Student: I want to learn what makes an antibody Fv, a paired heavy-chain and light-chain variable region, better against one target. The target is the protein component of ribonuclease P from Rhodobacterales, part of the enzyme that trims the leading end of precursor tRNAs.
Target: MFFTKESQPAADPQKNILARLSSRNQFIAVSKGHRAFCKGLIVQALPQHPINGKKIRVGFTCSKKVGNAVTRNRAKRRLREVARTILPISGFSGWDYVLIGRVQTTVGVSFAELKADLRQALLTIHTSTKI
Starting design, heavy chain (HC) then light chain (LC): VH: EVKLVESGGGLVQPGGSLTLSCATSGFTVSLFNMYWVRQTPEKRLEWVAYIMSSSGDTYYSDAVKGRFTISRDNAKNTLFLQMSRLKSEDTAVYYCARQVLLGGSYWGQGTSVTVSS VL: DVVMTQTPLSLPVSLGDQASISCRSSQSLEDIFGNNYLHWYLQKPGQSPKLLIYKVSNRASGVPDRFSGSGSGTDFTLKISRVEAEDLGVYFCSQEDDELRVTFGGGTKLEIK

The two are predicted to dock like this:
């Protein structure tokens, strides 16, 4: 459960809480956690060790099955934009997420559909944790 | 507690139709990928169809594509399998199942479908 | 589709024996993170299949530690260190691919000699 205090400053610090996962060990760790499959993406999620703080961390990947380097880069770009839009609002502080591109659909669905998919994946993951 | 209960099985002639239901409780059916899986008289397990949690998109094994329709009623928390143009090779016990996720796997008790002359 | 081949088809044992069941896939089940989405089920007579082991080696809730799973890639093994009467039934391996399609092994009947 996330609890926030109303803020009066010109900028809301919560809106800048996304950090990137970059190491292979981080991706492997998250891959062992929760997983939700949606038409436009797959989402993996894992709570961080409590000492790592309150940021949301997010990583992006695609298998070579998604396509050539151009297609994979387009898929990742769309995933980054969806994450930037949705995770600050619907993601949980202190959690790691990995967004994975899917063959044809990550680049093929509308951006609105991709956003709805990420919201649904987050609902699935956080409802199934029972806390 | 998670429960899945199938119903609607029975004896039907080749070419006939039948609709199976899976009443679920203890979870919101639209949040999970849901399957129909069947077990033949030879005890082989085969996936039949699944419906995606997010989009509600449906997918079918080649054996049933064009003949079977998976659907759900989110308000009633119920999964369905509409079967048409039934063949003798469709004879099986039909299970509904939730996708295997961290924390477990859930199957119903099954409902028996027999297709014979 | 990924083909799952289970051996043996029948495995007669005495109570207290060790049992070993093999499952082989037609292609590697390993994803880019090193995970293999291979699961083991036990089906007792008159019951639905029940999950024993998920993702190769993780025991499902309530499963005794005499059950263990191992393997990677295309070759996987379920071991029962000391067979008890409640362990009798048919064991199935299964795999889940990256499009959520599931295929099952043909089953191994564990039975008393």
């Amino acid at each position: 459960m996330f609890f926030t205090k109303e803020s009066q400053p010109a900028a809301d610090p919560q809106k800048n809480i996304l950090a990137r996962l970059s190491s292979r060990n981080q991706f492997i760790a998250v891959s062992k956690g929760h997983r939700a499959f949606c038409k436009g993406l797959i989402v993996q999620a894992l709570p961080q060790h409590p000492i790592n703080g309150k940021k949301i961390r997010v990583g992006f990947t695609c298998s070579k099955k998604v396509g050539n380097a151009v297609t994979r880069n387009r898929a990742k770009r769309r995933l980054r934009e969806v994450a930037r839009t949705i995770l600050p609002i619907s993601g949980f502080s202190g959690w790691d997420y990995v967004l994975i591109g899917r063959v044809q659909t990550t680049v093929g669905v509308s951006f609105a559909e991709l956003k709805a998919d990420l919201r649904q994946a987050l609902l699935t993951i956080h409802t199934s944790t029972k806390i | 507690e998670v429960k899945l209960v199938e119903s609607g099985g029975g004896l039907v002639q080749p070419g006939g139709s039948l609709t199976l239901s899976c009443a679920t409780s203890g979870f919101t059916v639209s949040l999970f990928n849901m399957y129909w899986v069947r077990q033949t008289p030879e005890k082989r397990l085969e996936w039949v169809a699944y419906i995606m949690s997010s989009s509600g998109d449906t997918y079918y094994s080649d054996a049933v594509k064009g003949r079977f329709t998976i659907s759900r009623d989110n308000a009633k928390n119920t999964l369905f399998l509409q079967m048409s143009r039934l063949k003798s090779e469709d004879t099986a016990v039909y299970y509904c199942a939730r996708q295997v996720l961290l924390g477990g796997s859930y199957w119903g008790q099954g409902t028996s479908v027999t297709v014979s002359s | 589709d990924v083909v799952m081949t289970q051996t043996p088809l029948s495995l007669p044992v005495s109570l207290g024996d060790q049992a070993s069941i093999s499952c082989r896939s037609s292609q590697s089940l390993e994803d880019i993170f090193g995970n293999n989405y291979l699961h083991w089920y036990l089906q007792k007579p008159g019951q639905s299949p029940k999950l024993l082991i998920y993702k190769v080696s993780n025991r499902a809730s309530g499963v005794p530690d005499r059950f263990s799973g191992s393997g990677s890639g295309t070759d996987f093994t379920l071991k029962i260190s000391r067979v008890e009467a409640e362990d009798l039934g048919v064991y199935f391996c299964s795999q889940e691919d990256d499009e959520l399609r599931v295929t099952f092994g043909g089953g191994t009947k564990l039975e008393i000699k």
How does it sit?

Tutor: First, a caution: structures and binding effects here are all computed predictions, and nothing has been measured. Residues are counted straight along each chain. In the model, both chains cover a patch of target helices, strands and loops. HC L31 packs against target L123, while M52, S54, S55 and D57 in CDR-H2 gather around target F37, C38 and K39, with D57 forming a salt bridge to K39. On the light chain, F33 fills a pocket lined by target F27, S31, Q44, T61 and I100. Beside it, N35 hydrogen-bonds to target S31, and E96 and D98 pair with target R35 and K65.

Student: Take LC N36S, in CDR-L1. N36 has no steady contact with the target. Is the edit likely to make the binder stickier?

Tutor: Yes, it is predicted to be stickier, so S36 is carried forward into the parent. S36 doesn't touch the target steadily either, so the contacts don't explain the gain. The edit was made alone, though, so the predicted benefit belongs to it.

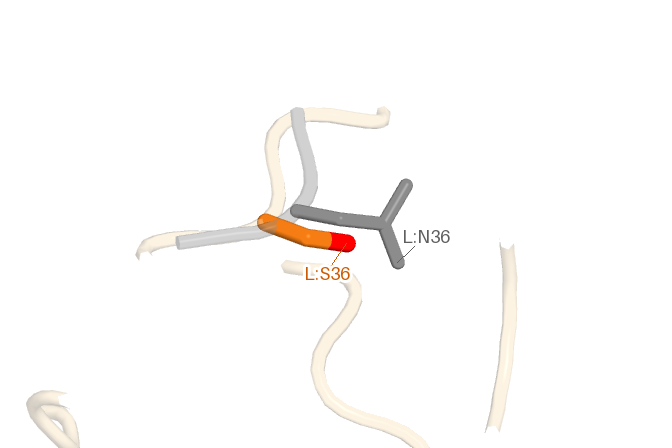
LC N36S, with the old side chain in gray and the new one in orange; no target residue, which would be blue, is close enough to be drawn. These views use one predicted model apiece and draw its polar contacts as dashes; a bond that most other predictions lack is treated as absent in the text.

Student: Next, HC F32L/LC F33L. HC F32, in CDR-H1, packs on target T124 and S128, and LC F33 sits in its pocket. Which binds more tightly, this mutant or the parent?

Tutor: The parent, by prediction; the mutant is plainly worse and is dropped. HC L32 only grazes T124, and LC L33 keeps F27 and S31 but loses Q44, T61 and I100. A likely reason is that leucine, lacking an aromatic ring, fills these spots less well. The two edits can't be separated here.

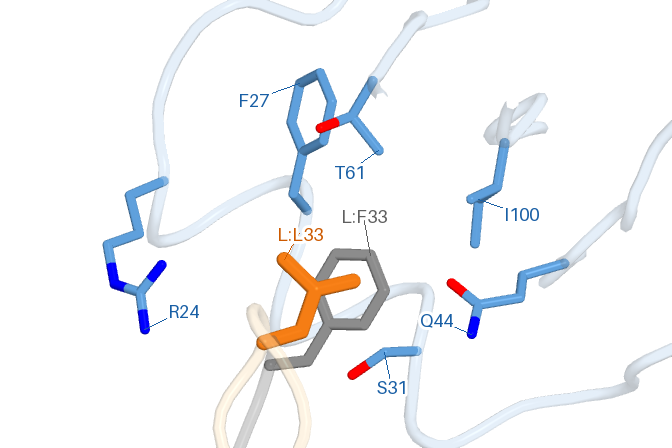
LC F33L beside target R24, F27, S31, Q44, T61 and I100.

Student: What about HC D57Y/LC I32W? D57 packs on target K39 and forms a salt bridge with it, and I32 offers a backbone hydrogen bond to target R24. Would the mutant bind any differently from the parent?

Tutor: Yes, much more weakly, according to the model, so the parent stays. Y57 still packs on K39 but has no charge to pair with it, and neighboring S55 loses its K39 contact. W32 keeps the backbone bond and adds packing on target F27. The lost salt bridge may be what hurts, though W32 could share the blame.

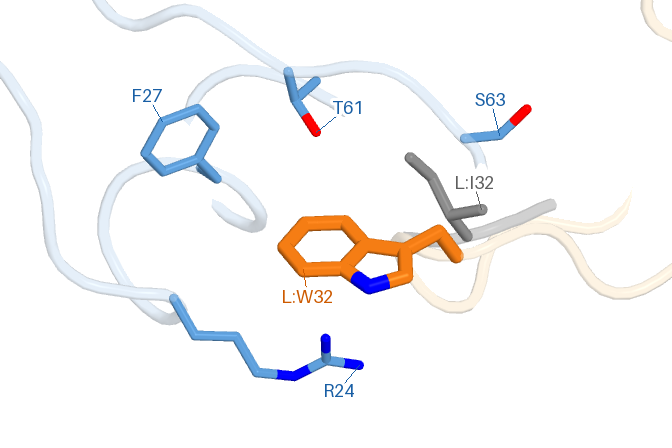
LC I32W near target R24, F27, T61 and S63.

Student: LC N35I is a single edit in CDR-L1. N35 hydrogen-bonds to both the side chain and the backbone of target S31. Does the mutant show enhanced affinity?

Tutor: No, its predicted affinity is greatly diminished, and the parent stands. The model gives no trustworthy placement for I35, so its new contacts can't be read. Isoleucine's side chain can't hydrogen-bond, which probably leaves S31 unsatisfied. With only one edit made, the loss traces to this position.

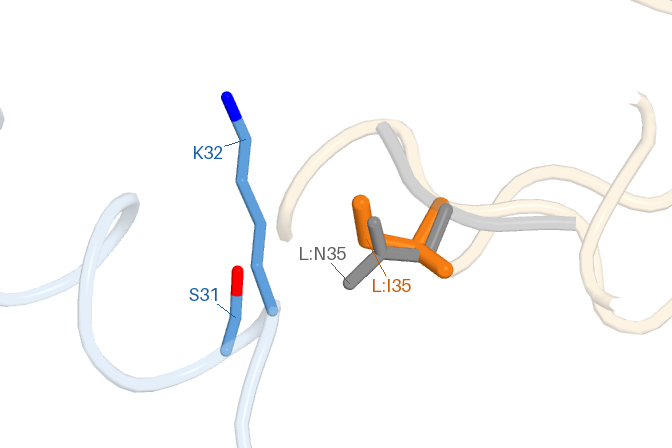
LC N35I beside target S31 and K32.

Student: Now HC F32P/S55A. F32 packs on target T124 and S128, and S55 packs on target K39. Does this pair disrupt the association?

Tutor: Yes, association is predicted to be disrupted, by a plain margin, and neither edit is kept. P32 and A55 both lack steady target contact, and the backbone hydrogen bond from HC S30 to target Q120 disappears too. Both new side chains are smaller, which probably costs packing, but the pair doesn't show which edit matters more.

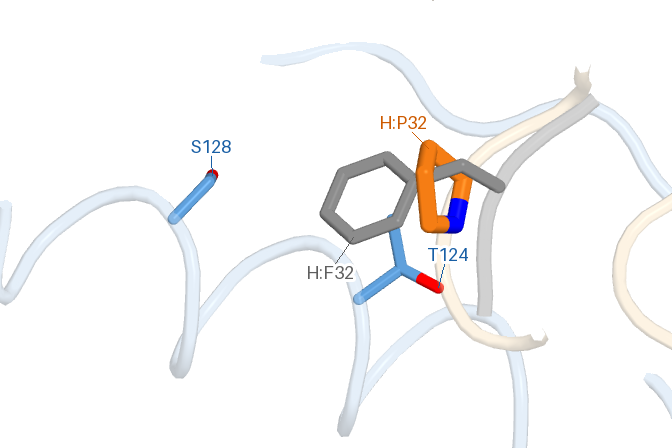
HC F32P near target T124 and S128.

Student: Consider HC S54K/LC L100Y. S54, in CDR-H2, packs on target C38 and hydrogen-bonds to D117 and to the backbone of K39. L100, in CDR-L3, packs on target F37. Is the mutant an upgrade over the parent?

Tutor: No, it's a large predicted downgrade, and the parent is unchanged. Neither new side chain gets a reliable position in the model. One plausible problem is that K54 puts a long, positively charged side chain near K39, which is also positive. L100Y may contribute as well.

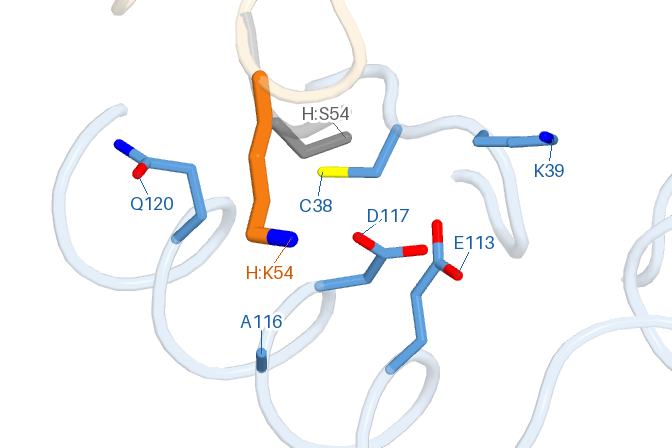
HC S54K among target C38, K39, E113, A116, D117 and Q120.

Student: LC E99D shortens an acid in CDR-L3. E99 only brushes target F37 and R102. Is the edit likely to make the binder stickier?

Tutor: No, stickiness is predicted to be about unchanged, so the edit isn't carried forward. D99 does form a salt bridge with R102, and LC I32 now packs on target S63, but HC S30 loses its backbone bond to Q120. Perhaps these changes offset one another.

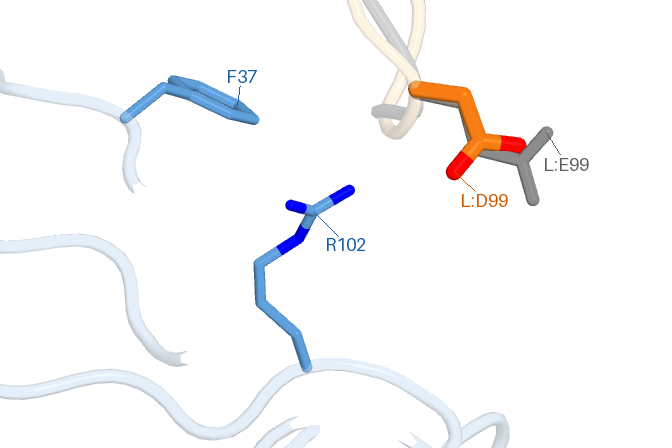
LC E99D beside target F37 and R102.

Student: Then HC S55P/L102T. S55 packs on target K39, and L102, in CDR-H3, packs on target G33 and H34. Which binds more tightly, the mutant or the parent?

Tutor: Neither; they look equivalent in the predictions, and the parent remains. P55 still packs on K39. T102 keeps H34 and hydrogen-bonds to the backbone of G33, so a polar contact may stand in for some of leucine's greasy packing.

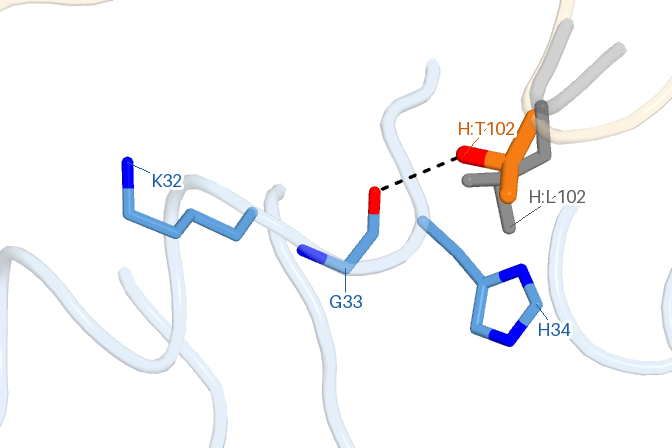
HC L102T near target K32, G33 and H34.

Student: Here E99D returns with a partner: HC M52L/LC E99D. M52 packs on target F37, C38 and K39, and E99 still only brushes F37 and R102. Would this mutant bind any differently from the parent?

Tutor: Yes, more strongly, by prediction, and both edits join the parent. L52 keeps F37 and K39 but gives up C38, while D99 again pairs with R102. Since E99D alone made little difference, the gain seems to need M52L, either by itself or in combination. The contact list doesn't show why, as L52 touches less than M52 did.

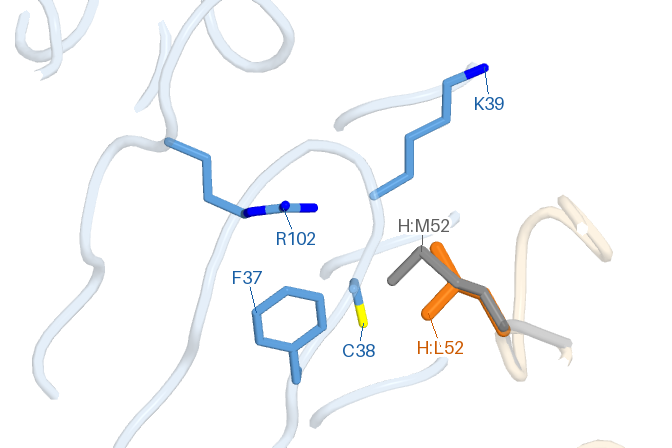
HC M52L near target F37, C38, K39 and R102.

Student: On that new parent, try HC S55P/LC F33Y. S55 packs on target K39, and F33 on F27, S31, Q44, T61 and I100. Does the mutant show enhanced affinity?

Tutor: No, predicted affinity is greatly diminished, and the parent holds. P55 keeps its K39 contact. Y33 touches F27, I28 and S31 but no longer Q44, T61 or I100. Tyrosine's added hydroxyl probably suits this pocket poorly. S55P made little difference in its earlier pairing, which points suspicion at F33Y without proving it.

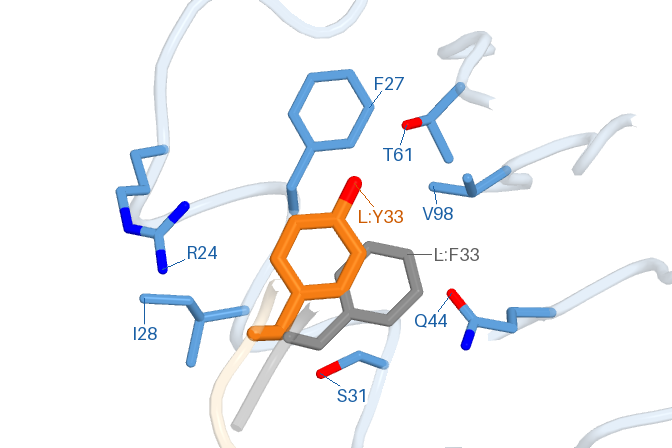
LC F33Y among target R24, F27, I28, S31, Q44, T61 and V98.

Student: LC D98E lengthens an acid in CDR-L3. D98 forms a salt bridge with target K65. Does the edit disrupt the association?

Tutor: No, association is predicted to be essentially unaffected, and the parent stays as it is. E98 makes the same salt bridge, so keeping the negative charge may be enough here.

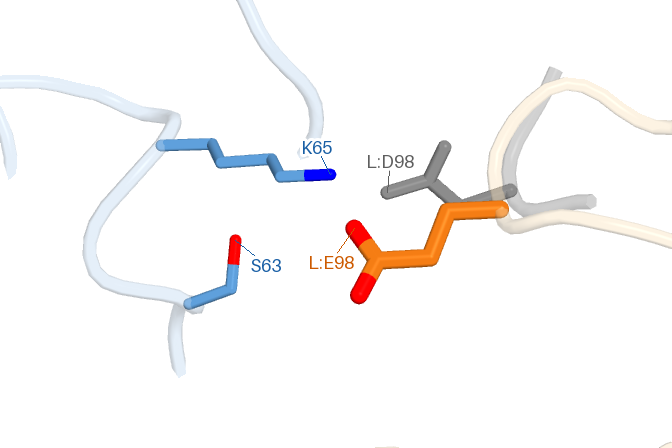
LC D98E beside target S63 and K65.

Student: Now HC F32H/LC D98E. F32 packs on target T124 and S128, and D98 pairs with K65. Is the mutant an upgrade?

Tutor: No, it's a sideways move in the predictions, so neither edit is kept. H32 makes only light contact with T124, yet little seems lost. E98 keeps the K65 salt bridge and also packs against that lysine, which might make up for the weaker contact at HC 32.

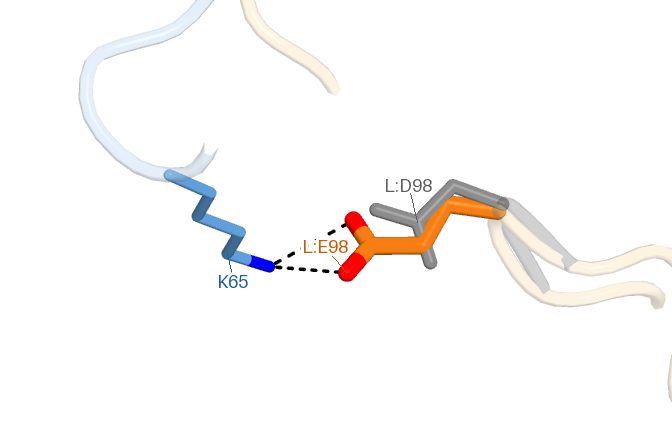
LC D98E, from the pairing with HC F32H, beside target K65.

Student: What about HC V100T/LC D98E? V100, in CDR-H3, has no steady target contact, and D98 again pairs with K65. Is the mutant likely to be stickier?

Tutor: Yes, it is predicted to be stickier, and both edits enter the parent. T100 still has no steady target contact, while E98 packs on K65 and keeps the salt bridge. D98E alone was about neutral on this same parent, so the gain appears to need V100T, alone or with E98. The contacts don't say how.

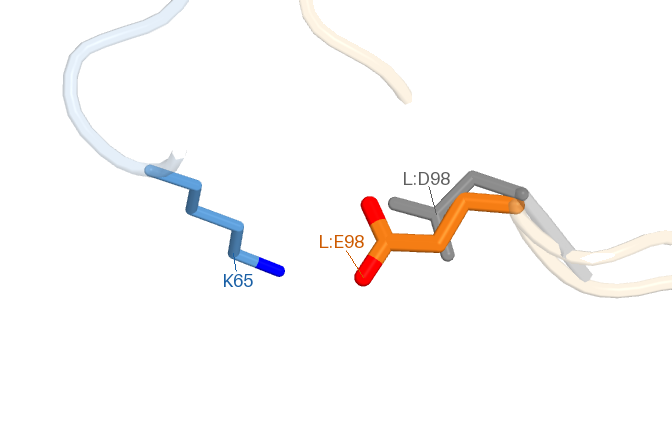
LC D98E, from the pairing with HC V100T, beside target K65.

Student: And HC L31S/LC F33H? L31 packs on target L123 and makes a backbone hydrogen bond to T124, while F33 still fills its pocket. Which binds more tightly, the mutant or the parent?

Tutor: The parent, by a wide predicted margin, so neither edit is kept. The model can't place S31 or H33 dependably. Both replacements are more polar than the residues they replace, which probably suits these greasy contacts badly, but the two effects can't be separated.

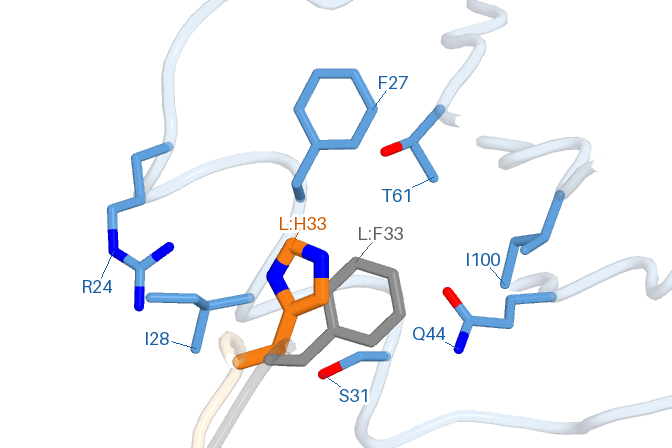
LC F33H, laid onto the earlier design's pose, near target R24, F27, I28, S31, Q44, T61 and I100.

Student: So which design finishes best?

Tutor: The parent carrying HC M52L/V100T and LC N36S/D98E/E99D, predicted to be far better than the start.
Final design, heavy chain then light chain: VH: EVKLVESGGGLVQPGGSLTLSCATSGFTVSLFNMYWVRQTPEKRLEWVAYILSSSGDTYYSDAVKGRFTISRDNAKNTLFLQMSRLKSEDTAVYYCARQTLLGGSYWGQGTSVTVSS VL: DVVMTQTPLSLPVSLGDQASISCRSSQSLEDIFGNSYLHWYLQKPGQSPKLLIYKVSNRASGVPDRFSGSGSGTDFTLKISRVEAEDLGVYFCSQEDEDLRVTFGGGTKLEIK

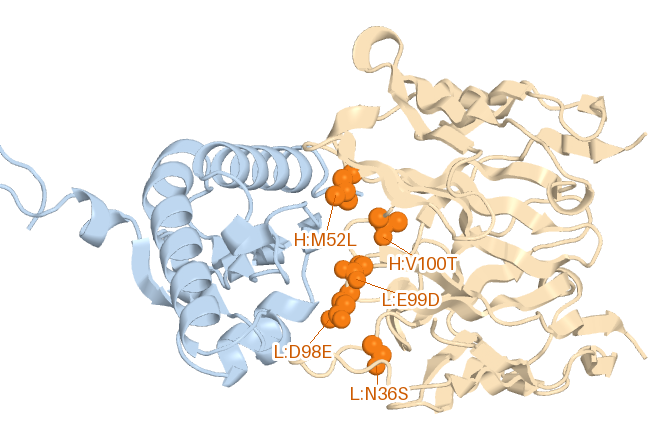
The whole final complex, with the target in pale blue, the binder in pale orange and the side chains that differ from the start as orange spheres.

Student: What does this target want from a binder?

Tutor: The predictions favor an aromatic, non-polar side chain at LC 33: phenylalanine stays, and leucine, tyrosine and histidine all came in losing pairs. LC 35 needs a hydrogen-bonding side chain for S31; isoleucine alone was costly. Acids suit the target's positive residues: HC D57 for K39, LC E98 for K65, LC D99 for R102 and, though never varied, LC E96 for R35. At LC 98 either acid seems to serve.

On the heavy chain, keep L31 against L123 and a small polar residue at 54, and use leucine at 52, though each of these rests on paired edits. HC 32 is less clear: leucine and proline sat in losing pairs, histidine in a neutral one. HC 55 seems to accept proline, provided the rest of the interface is intact. Avoid removing the charge at HC 57, placing a lysine at HC 54 or putting polar groups in the LC 33 pocket. Finally, LC N36S, and perhaps HC V100T, suggest that residues without target contact can matter too, for reasons these models don't reveal.